A nanobody against a Bradyrhizobium multi-ubiquitin domain-containing protein

A phenylalanine sits on a strand of our target, with isoleucines and aspartates nearby. The target is a multi-ubiquitin domain-containing protein from Bradyrhizobium, possibly just one domain of it, and our binder is a nanobody.

Here is the target: MTSQAIEDTEKKPDDHGKDFVEVSIDGKPKSIHRGSYTLPDLKQALGVDASLDLDVIEKDGAFHTIGDNERTTVKEGEKFISHVKKGGSS

And here is the starting nanobody: QVQLVESGGGSVQAGGSLRLSCVASGDTFSIYTMGWFRQAPGKEREGVAALLVRFGYTYYADSVKGRFTVSLDNAKNTVYLQMNSLKPEDTALYYCAASKDYVRNASIASDYDYWGQGTQVTVSA

A model of the two together, with the target as the first chain:
């Protein structure tokens, strides 16, 4: 054992959520892992049905509908809205 | 349909506060977004603040961020605009607006279906 290996002989889990951020989905808070998501993975993490569209709210007030091939970097405080696709009316 | 009536305008000195009210009546359950707009003489109408009624998300123009707060009292069908630290450049006719559909940008007037008559706010230097 080298001297650098003496840090801690017993490992302590350091899992108190520093990799998780709070976001909002349809007005409700949700804690999800920070980072880059495909759209299907993001919907799953947010609890959004795969058949719905997902918007992220931009800082300038614009609503951006996330595209099927678009990756989303999730950060603290992101606001998401789910909605049915246009054309579902009778 | 939806009717909107604003109140609470008036004259104050710079640094003062006012609270505007917008009472909605009619088919209010269909409202998706409430917004506040203002128009000074000779200028375009500009978005000031908005609230997505169902989700509680809010938007503020950079010029009012930190000074203005939009809020909703569901029991009274009333949206408020609390205006603090008022400046002479806040002088304008303030309008309440509502949309029944999802808006693409909360600050764009053409996305709103219903409008009040406006209430004047005048801020003296």

Every structure and every effect on binding I describe is a computed prediction, not a measurement. Numbering runs sequentially along each chain, without an antibody scheme. Each round makes substitutions in the nanobody and compares the result with the best design so far, the parent sequence.

That phenylalanine is the target's Phe63. At the start, the nanobody's CDR3 loop lies against it, while CDR2 reaches across to the target's Ile57 and Ile81.

We begin in CDR2. When it comes to Tyr57Thr, predicted binding gets worse. The nanobody's tyrosine rests against the target's Ser24, Gly27, Ile57, Lys79 and Ile81, and hydrogen-bonds to the backbone of Gly27 and Phe80. Threonine keeps a hydroxyl but probably lacks the reach, and the variant has no reliable placement. We keep the parent.

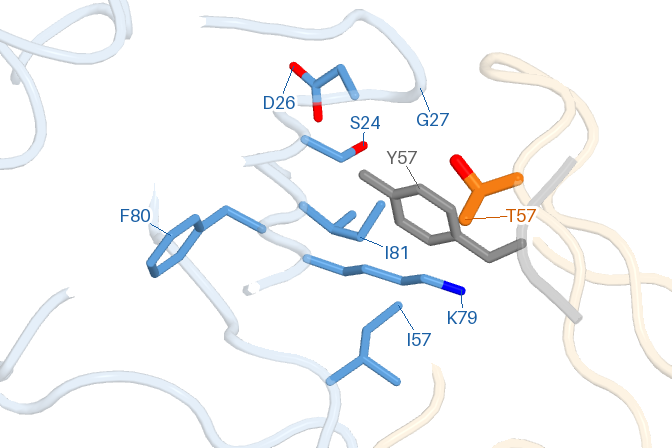
Tyr57Thr by target Ser24, Gly27, Ile57 and Ile81, with the old side chain gray, the new one orange and the target's residues blue. Only one of the repeated predictions is pictured each time, with dashes for its possible hydrogen bonds; the discussion ignores those that don't recur across predictions.

With Arg104Met, the binder is predicted to grip the target worse. This CDR3 arginine makes a backbone-to-backbone hydrogen bond with the target's Phe63. Methionine could do that too, so the contact doesn't explain why the pose turns uncertain. Arginine stays.

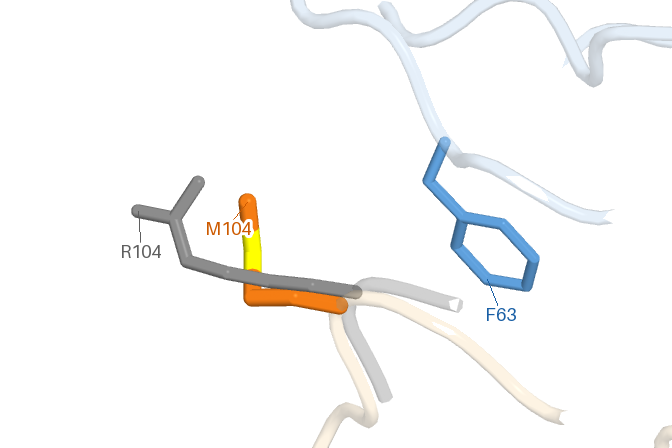
Arg104Met, laid onto the parent's pose, by target Phe63.

Together, Tyr32Val, Phe55Met, Val103Trp and Ala106Thr likely make a looser binder. In the parent, Tyr32 of CDR1 grazes the target's Phe63 and Ile81, and Phe55 of CDR2 leans on its Asp26 and Ile81. In CDR3, Val103 touches Phe63, and Ala106 pairs backbones with the target's Gly61. The variant docks ambiguously, we can't single out a cause, and none is kept.

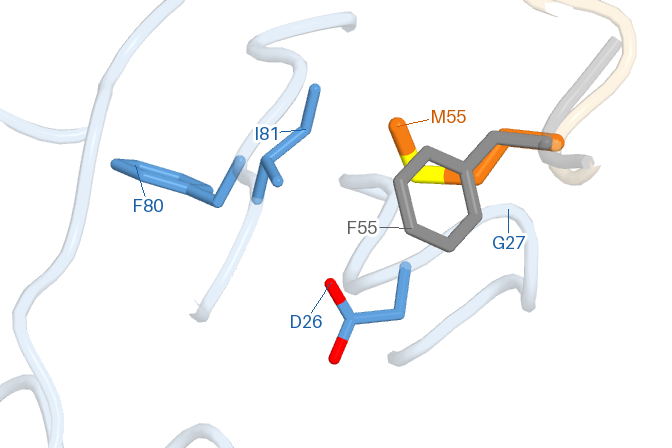
Phe55Met, laid onto the parent's pose, by target Asp26 and Ile81.

Against the target, the Arg104Leu variant is predicted to perform worse than the parent. Leucine, like methionine, replaces a charged side chain with a greasy one, and we can no longer tell whether the backbone bond to the target's Phe63 survives. We set it aside.

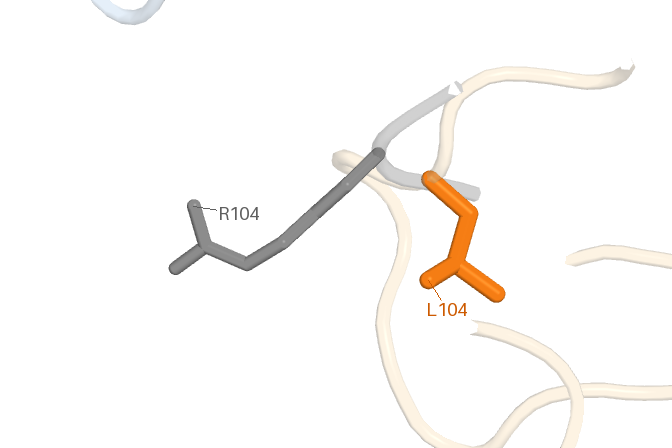
Arg104Leu, with no target residue close enough to draw.

When Leu52Ile is modeled, the complex is about as stable as before. This CDR2 leucine lies against the target's Phe63, and its isomer might offer similar hydrophobic contact. The variant's pose is too uncertain to confirm that, so leucine remains.

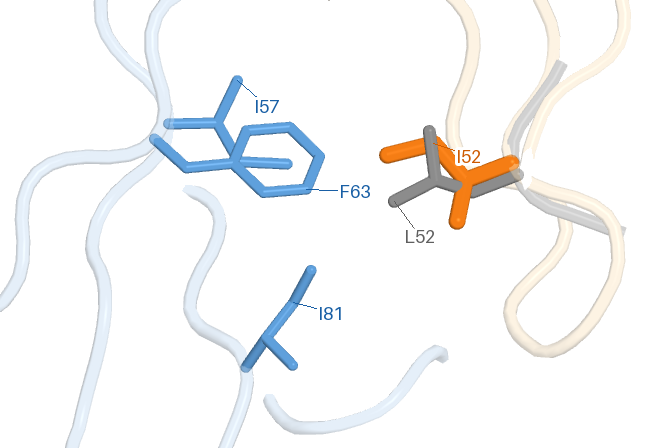
Leu52Ile near target Ile57, Phe63 and Ile81.

Now, with Phe55Leu, Tyr102Leu, Arg104Ala and Ala106His combined, predicted binding gets worse. The nanobody's Tyr102, in CDR3, hydrogen-bonds to the target's Asp55 and touches Phe63, and leucine cannot make that side-chain bond. But the other substitutions also hit contact positions, and without a dependable pose we can't apportion the loss. The parent stands.

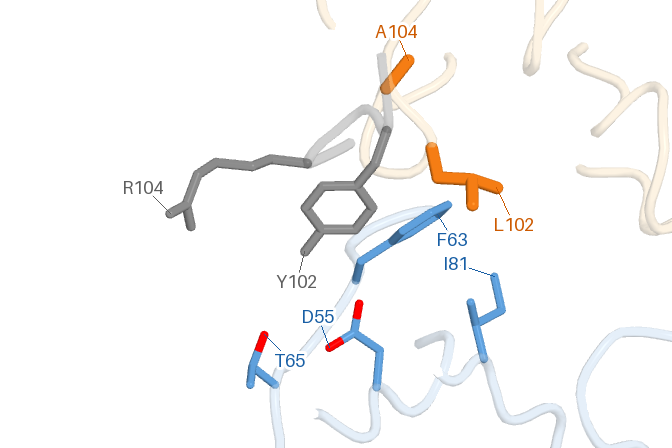
Tyr102Leu and Arg104Ala, laid onto the parent's pose, near target Asp55, Phe63 and Thr65.

With Arg104Asn, the binder is expected to hold the target less well. Polarity alone, then, doesn't replace arginine, and the pose is again unresolved. Perhaps its charge or length supports the loop that pairs with the target's Phe63, though the contacts don't show this. We keep arginine.

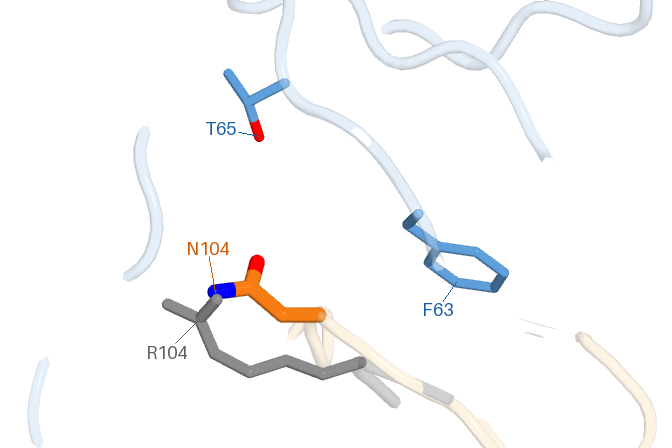
Arg104Asn near target Phe63 and Thr65.

Tyr59Arg likely makes the nanobody a looser binder than its parent. This CDR2 tyrosine lies over the target's Asp60 and Gly61. You might expect arginine to pair with the aspartate, but no convincing pose emerges. A charged group may be a poor fit so near the target's hydrophobic Ile57 and Phe63, and we drop it.

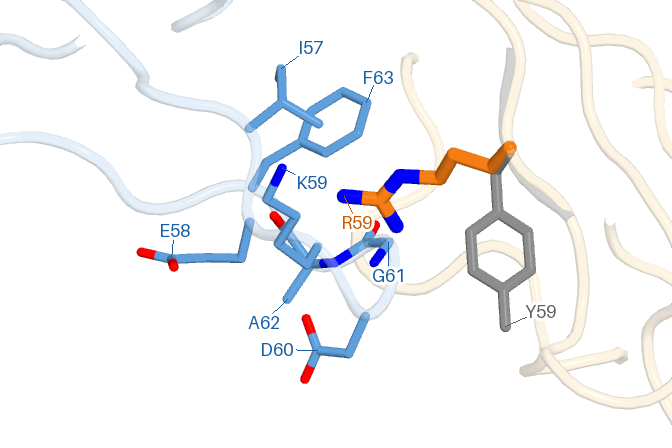
Tyr59Arg, laid onto the parent's pose, by target Ile57, Asp60, Gly61 and Phe63.

The Ala106Phe variant is predicted to perform better than the parent. Alanine offers just its backbone bond to the target's Gly61. Phenylalanine keeps that bond and settles against the target's Ile57, Gly61 and Phe63. Covering this hydrophobic surface plausibly outweighs the packing that the nanobody's Tyr102 loses with the target's Asp55. This becomes the parent sequence.

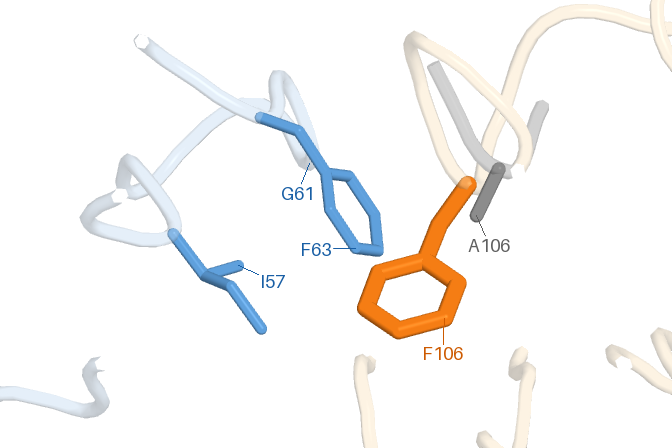
Ala106Phe with target Ile57, Gly61 and Phe63.

When Leu52Phe, Thr58Ile, Tyr59Phe and Arg104Asp are modeled together, the complex is greatly destabilized. In the parent, Leu52 touches the target's Phe63 and Ile81, the backbone of Thr58 hydrogen-bonds to its Lys79, and Tyr59 covers its Asp60 and Gly61. Reversing the charge at nanobody position 104 is one suspect and crowding at 52 another, but nothing isolates either, and the pose is unclear. We discard the set.

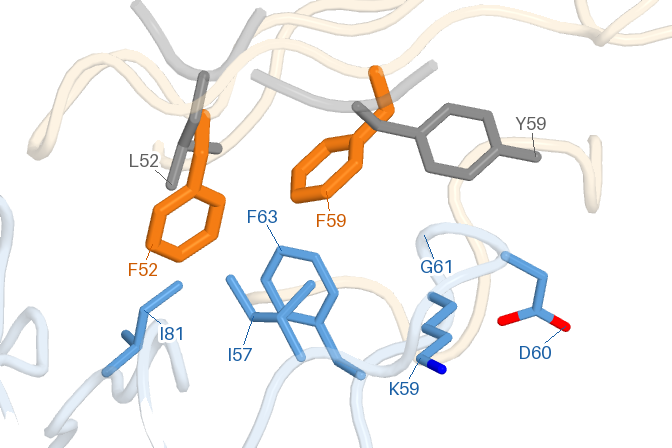
Tyr59Phe and Leu52Phe near target Ile57, Asp60, Phe63 and Ile81.

As for Tyr57Pro, predicted binding gets far worse. Besides its broad packing, the nanobody's tyrosine now hydrogen-bonds to the target's backbone at Ser24, Asp26, Gly27 and Phe80. Proline has neither the reach nor a hydrogen-bond donor, which may be why no credible complex appears. Tyrosine stays.

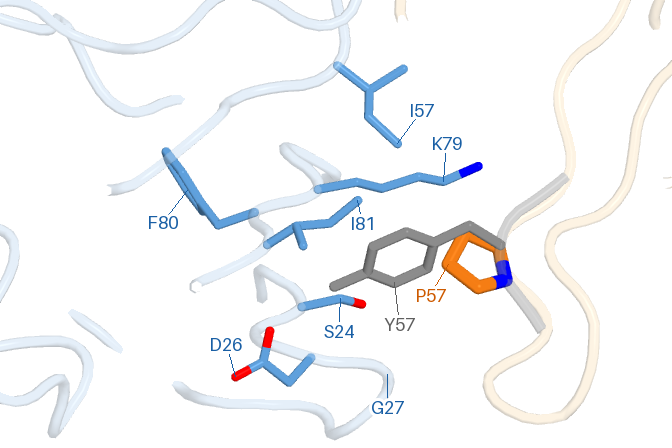
Tyr57Pro, laid onto the parent's pose, by target Ser24, Asp26, Gly27 and Phe80.

With Tyr102Arg, the binder is predicted to grip the target better. By now the tyrosine only leans on the target's Phe63. Arginine forms a salt bridge with the target's Asp55, and both touches and hydrogen-bonds to its His83. A long, positive side chain seems well suited to this acidic spot, and we carry it forward.

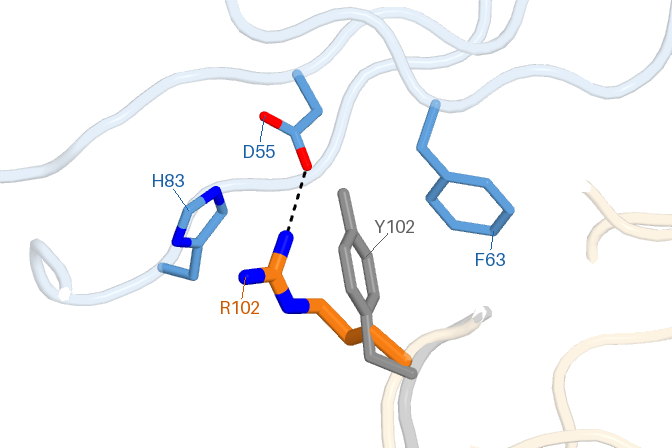
Tyr102Arg with target Asp55, Phe63 and His83.

Val53Pro likely makes a tighter binder. Neither residue at this CDR2 position keeps steady contact with the target, although the nanobody's Tyr59 gains a hydrogen bond to the backbone of the target's Asp60. Proline may work indirectly, by restricting the loop's shape. It joins the parent sequence.

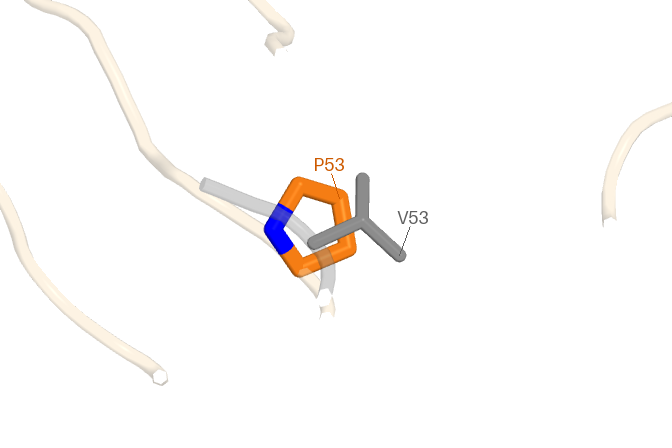
Val53Pro, with no target residue close enough to draw.

The reversal, Arg102Tyr, is predicted to perform worse than the parent. Tyrosine rests against the target's Phe63, His83 and Lys86, but gives up the salt bridge to Asp55 and the hydrogen bond to His83. That suggests packing alone can't replace those polar interactions. We retain arginine.

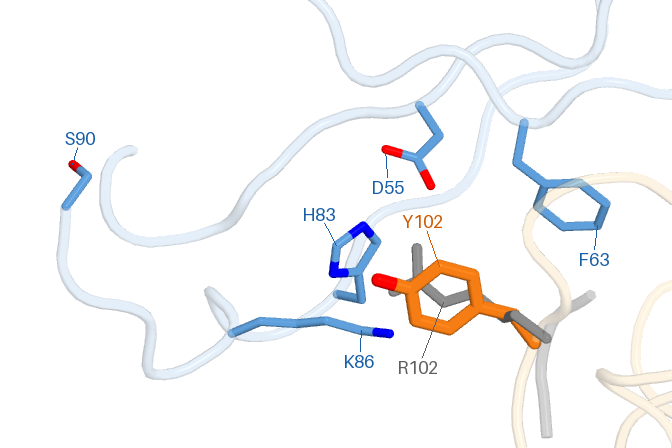
Arg102Tyr with target Asp55, Phe63, His83 and Lys86.

When Tyr59Leu, Asp101Arg, Val103Pro and Ile108Leu are modeled together, the complex is stabilized. Position 59 of the nanobody leaves the target's Asp60 and Gly61 for its Ile57, Phe63 and Lys79, a largely nonpolar setting that should suit leucine. In CDR3, Pro103 touches the target's Phe63 as valine did, while positions 101 and 108 make no lasting contact before or after.

Elsewhere, the nanobody's Arg102 trades its hydrogen bond to the target's His83 for one to Thr65. Its Phe55 loses contact with the target's Gly27, and its Thr58 loses the bond to Lys79. No single substitution can take the credit, and all go forward.

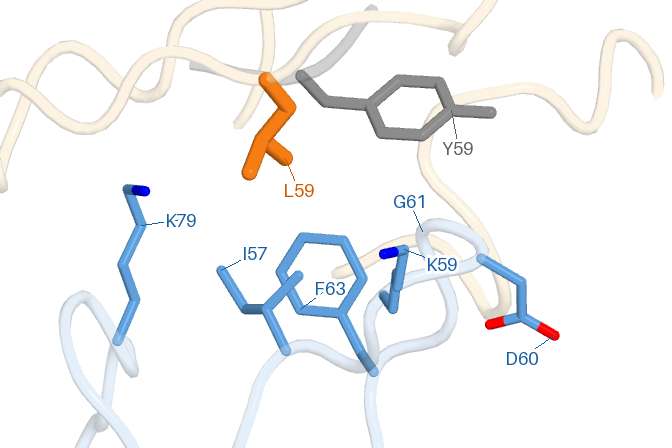
Tyr59Leu with target Ile57, Phe63 and Lys79.

Turning to Phe55Ala, predicted binding gets worse. The nanobody's ring spans the target's Asp26 and Ile81, whereas alanine reaches only Asp26. The nanobody's Arg54 picks up a salt bridge to Asp26 and a hydrogen bond to the target's Ser82 backbone, but its Leu59 slips off the target's Lys79. The new polar contacts apparently don't repay the lost packing, so phenylalanine stays.

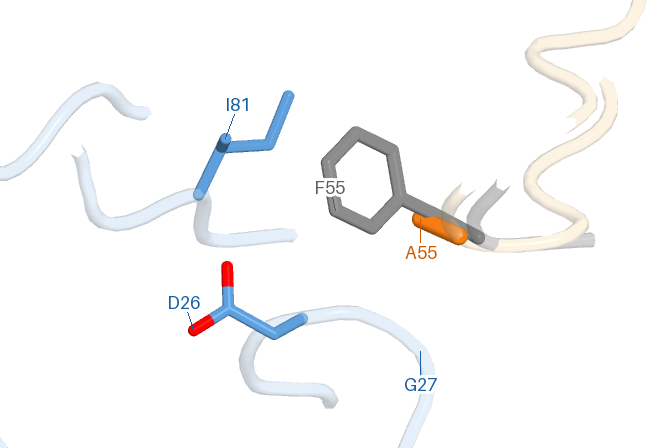
Phe55Ala with target Asp26, Gly27 and Ile81.

With Tyr57Asn, the binder is predicted to grip the target far worse. Asparagine hydrogen-bonds to the target's Ser24, but the tyrosine's packing and its bonds to Asp26, Gly27 and Phe80 vanish. The nanobody's Arg102 gains some packing against the target's Asp55, seemingly little compensation. As with threonine and proline, the side chain looks too short for the job, and we keep the parent.

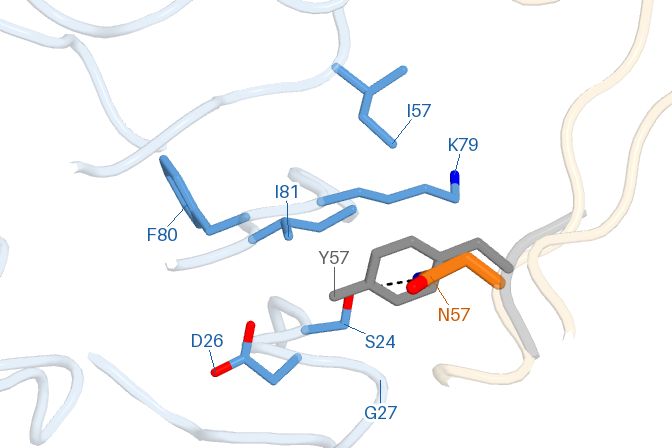
Tyr57Asn with target Ser24, Asp26, Gly27, Phe80 and Ile81.

So the best design carries Val53Pro, Tyr59Leu, Asp101Arg, Tyr102Arg, Val103Pro, Ala106Phe and Ile108Leu. It is predicted to bind far better than the start, with a confidently modeled interface.

Here is its sequence: QVQLVESGGGSVQAGGSLRLSCVASGDTFSIYTMGWFRQAPGKEREGVAALLPRFGYTLYADSVKGRFTVSLDNAKNTVYLQMNSLKPEDTALYYCAASKRRPRNFSLASDYDYWGQGTQVTVSA

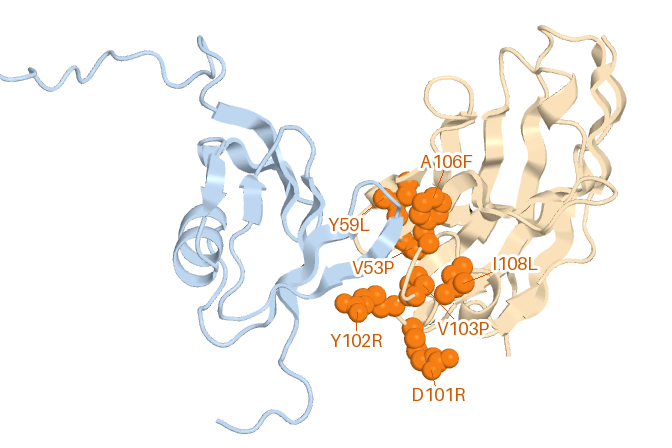
The final complex, with the target pale blue, the nanobody pale orange and the side chains that differ from the start as orange spheres.

What does this target want? The predictions favor tyrosine at nanobody position 57, with a ring to lie along the target's Ile57 and Ile81 and a hydroxyl to reach its backbone, and phenylalanine at 55 to help cover Ile81. They favor nonpolar company for the target's Phe63, supplied here by Leu52, Leu59 and Pro103, though the last two were only tested in a group. Proline at 53 seems to help from behind the interface.

In CDR3, they favor arginine at 102 to pair with the target's Asp55, and backbone bonds from 104 and 106 to its Phe63 and Gly61. Position 106 does best with phenylalanine, which in the final model rests on Gly61, and 104 with arginine, for reasons the contacts leave open. They argue against shortening 55 or 57, putting arginine at 59, or replacing the arginines at 102 and 104.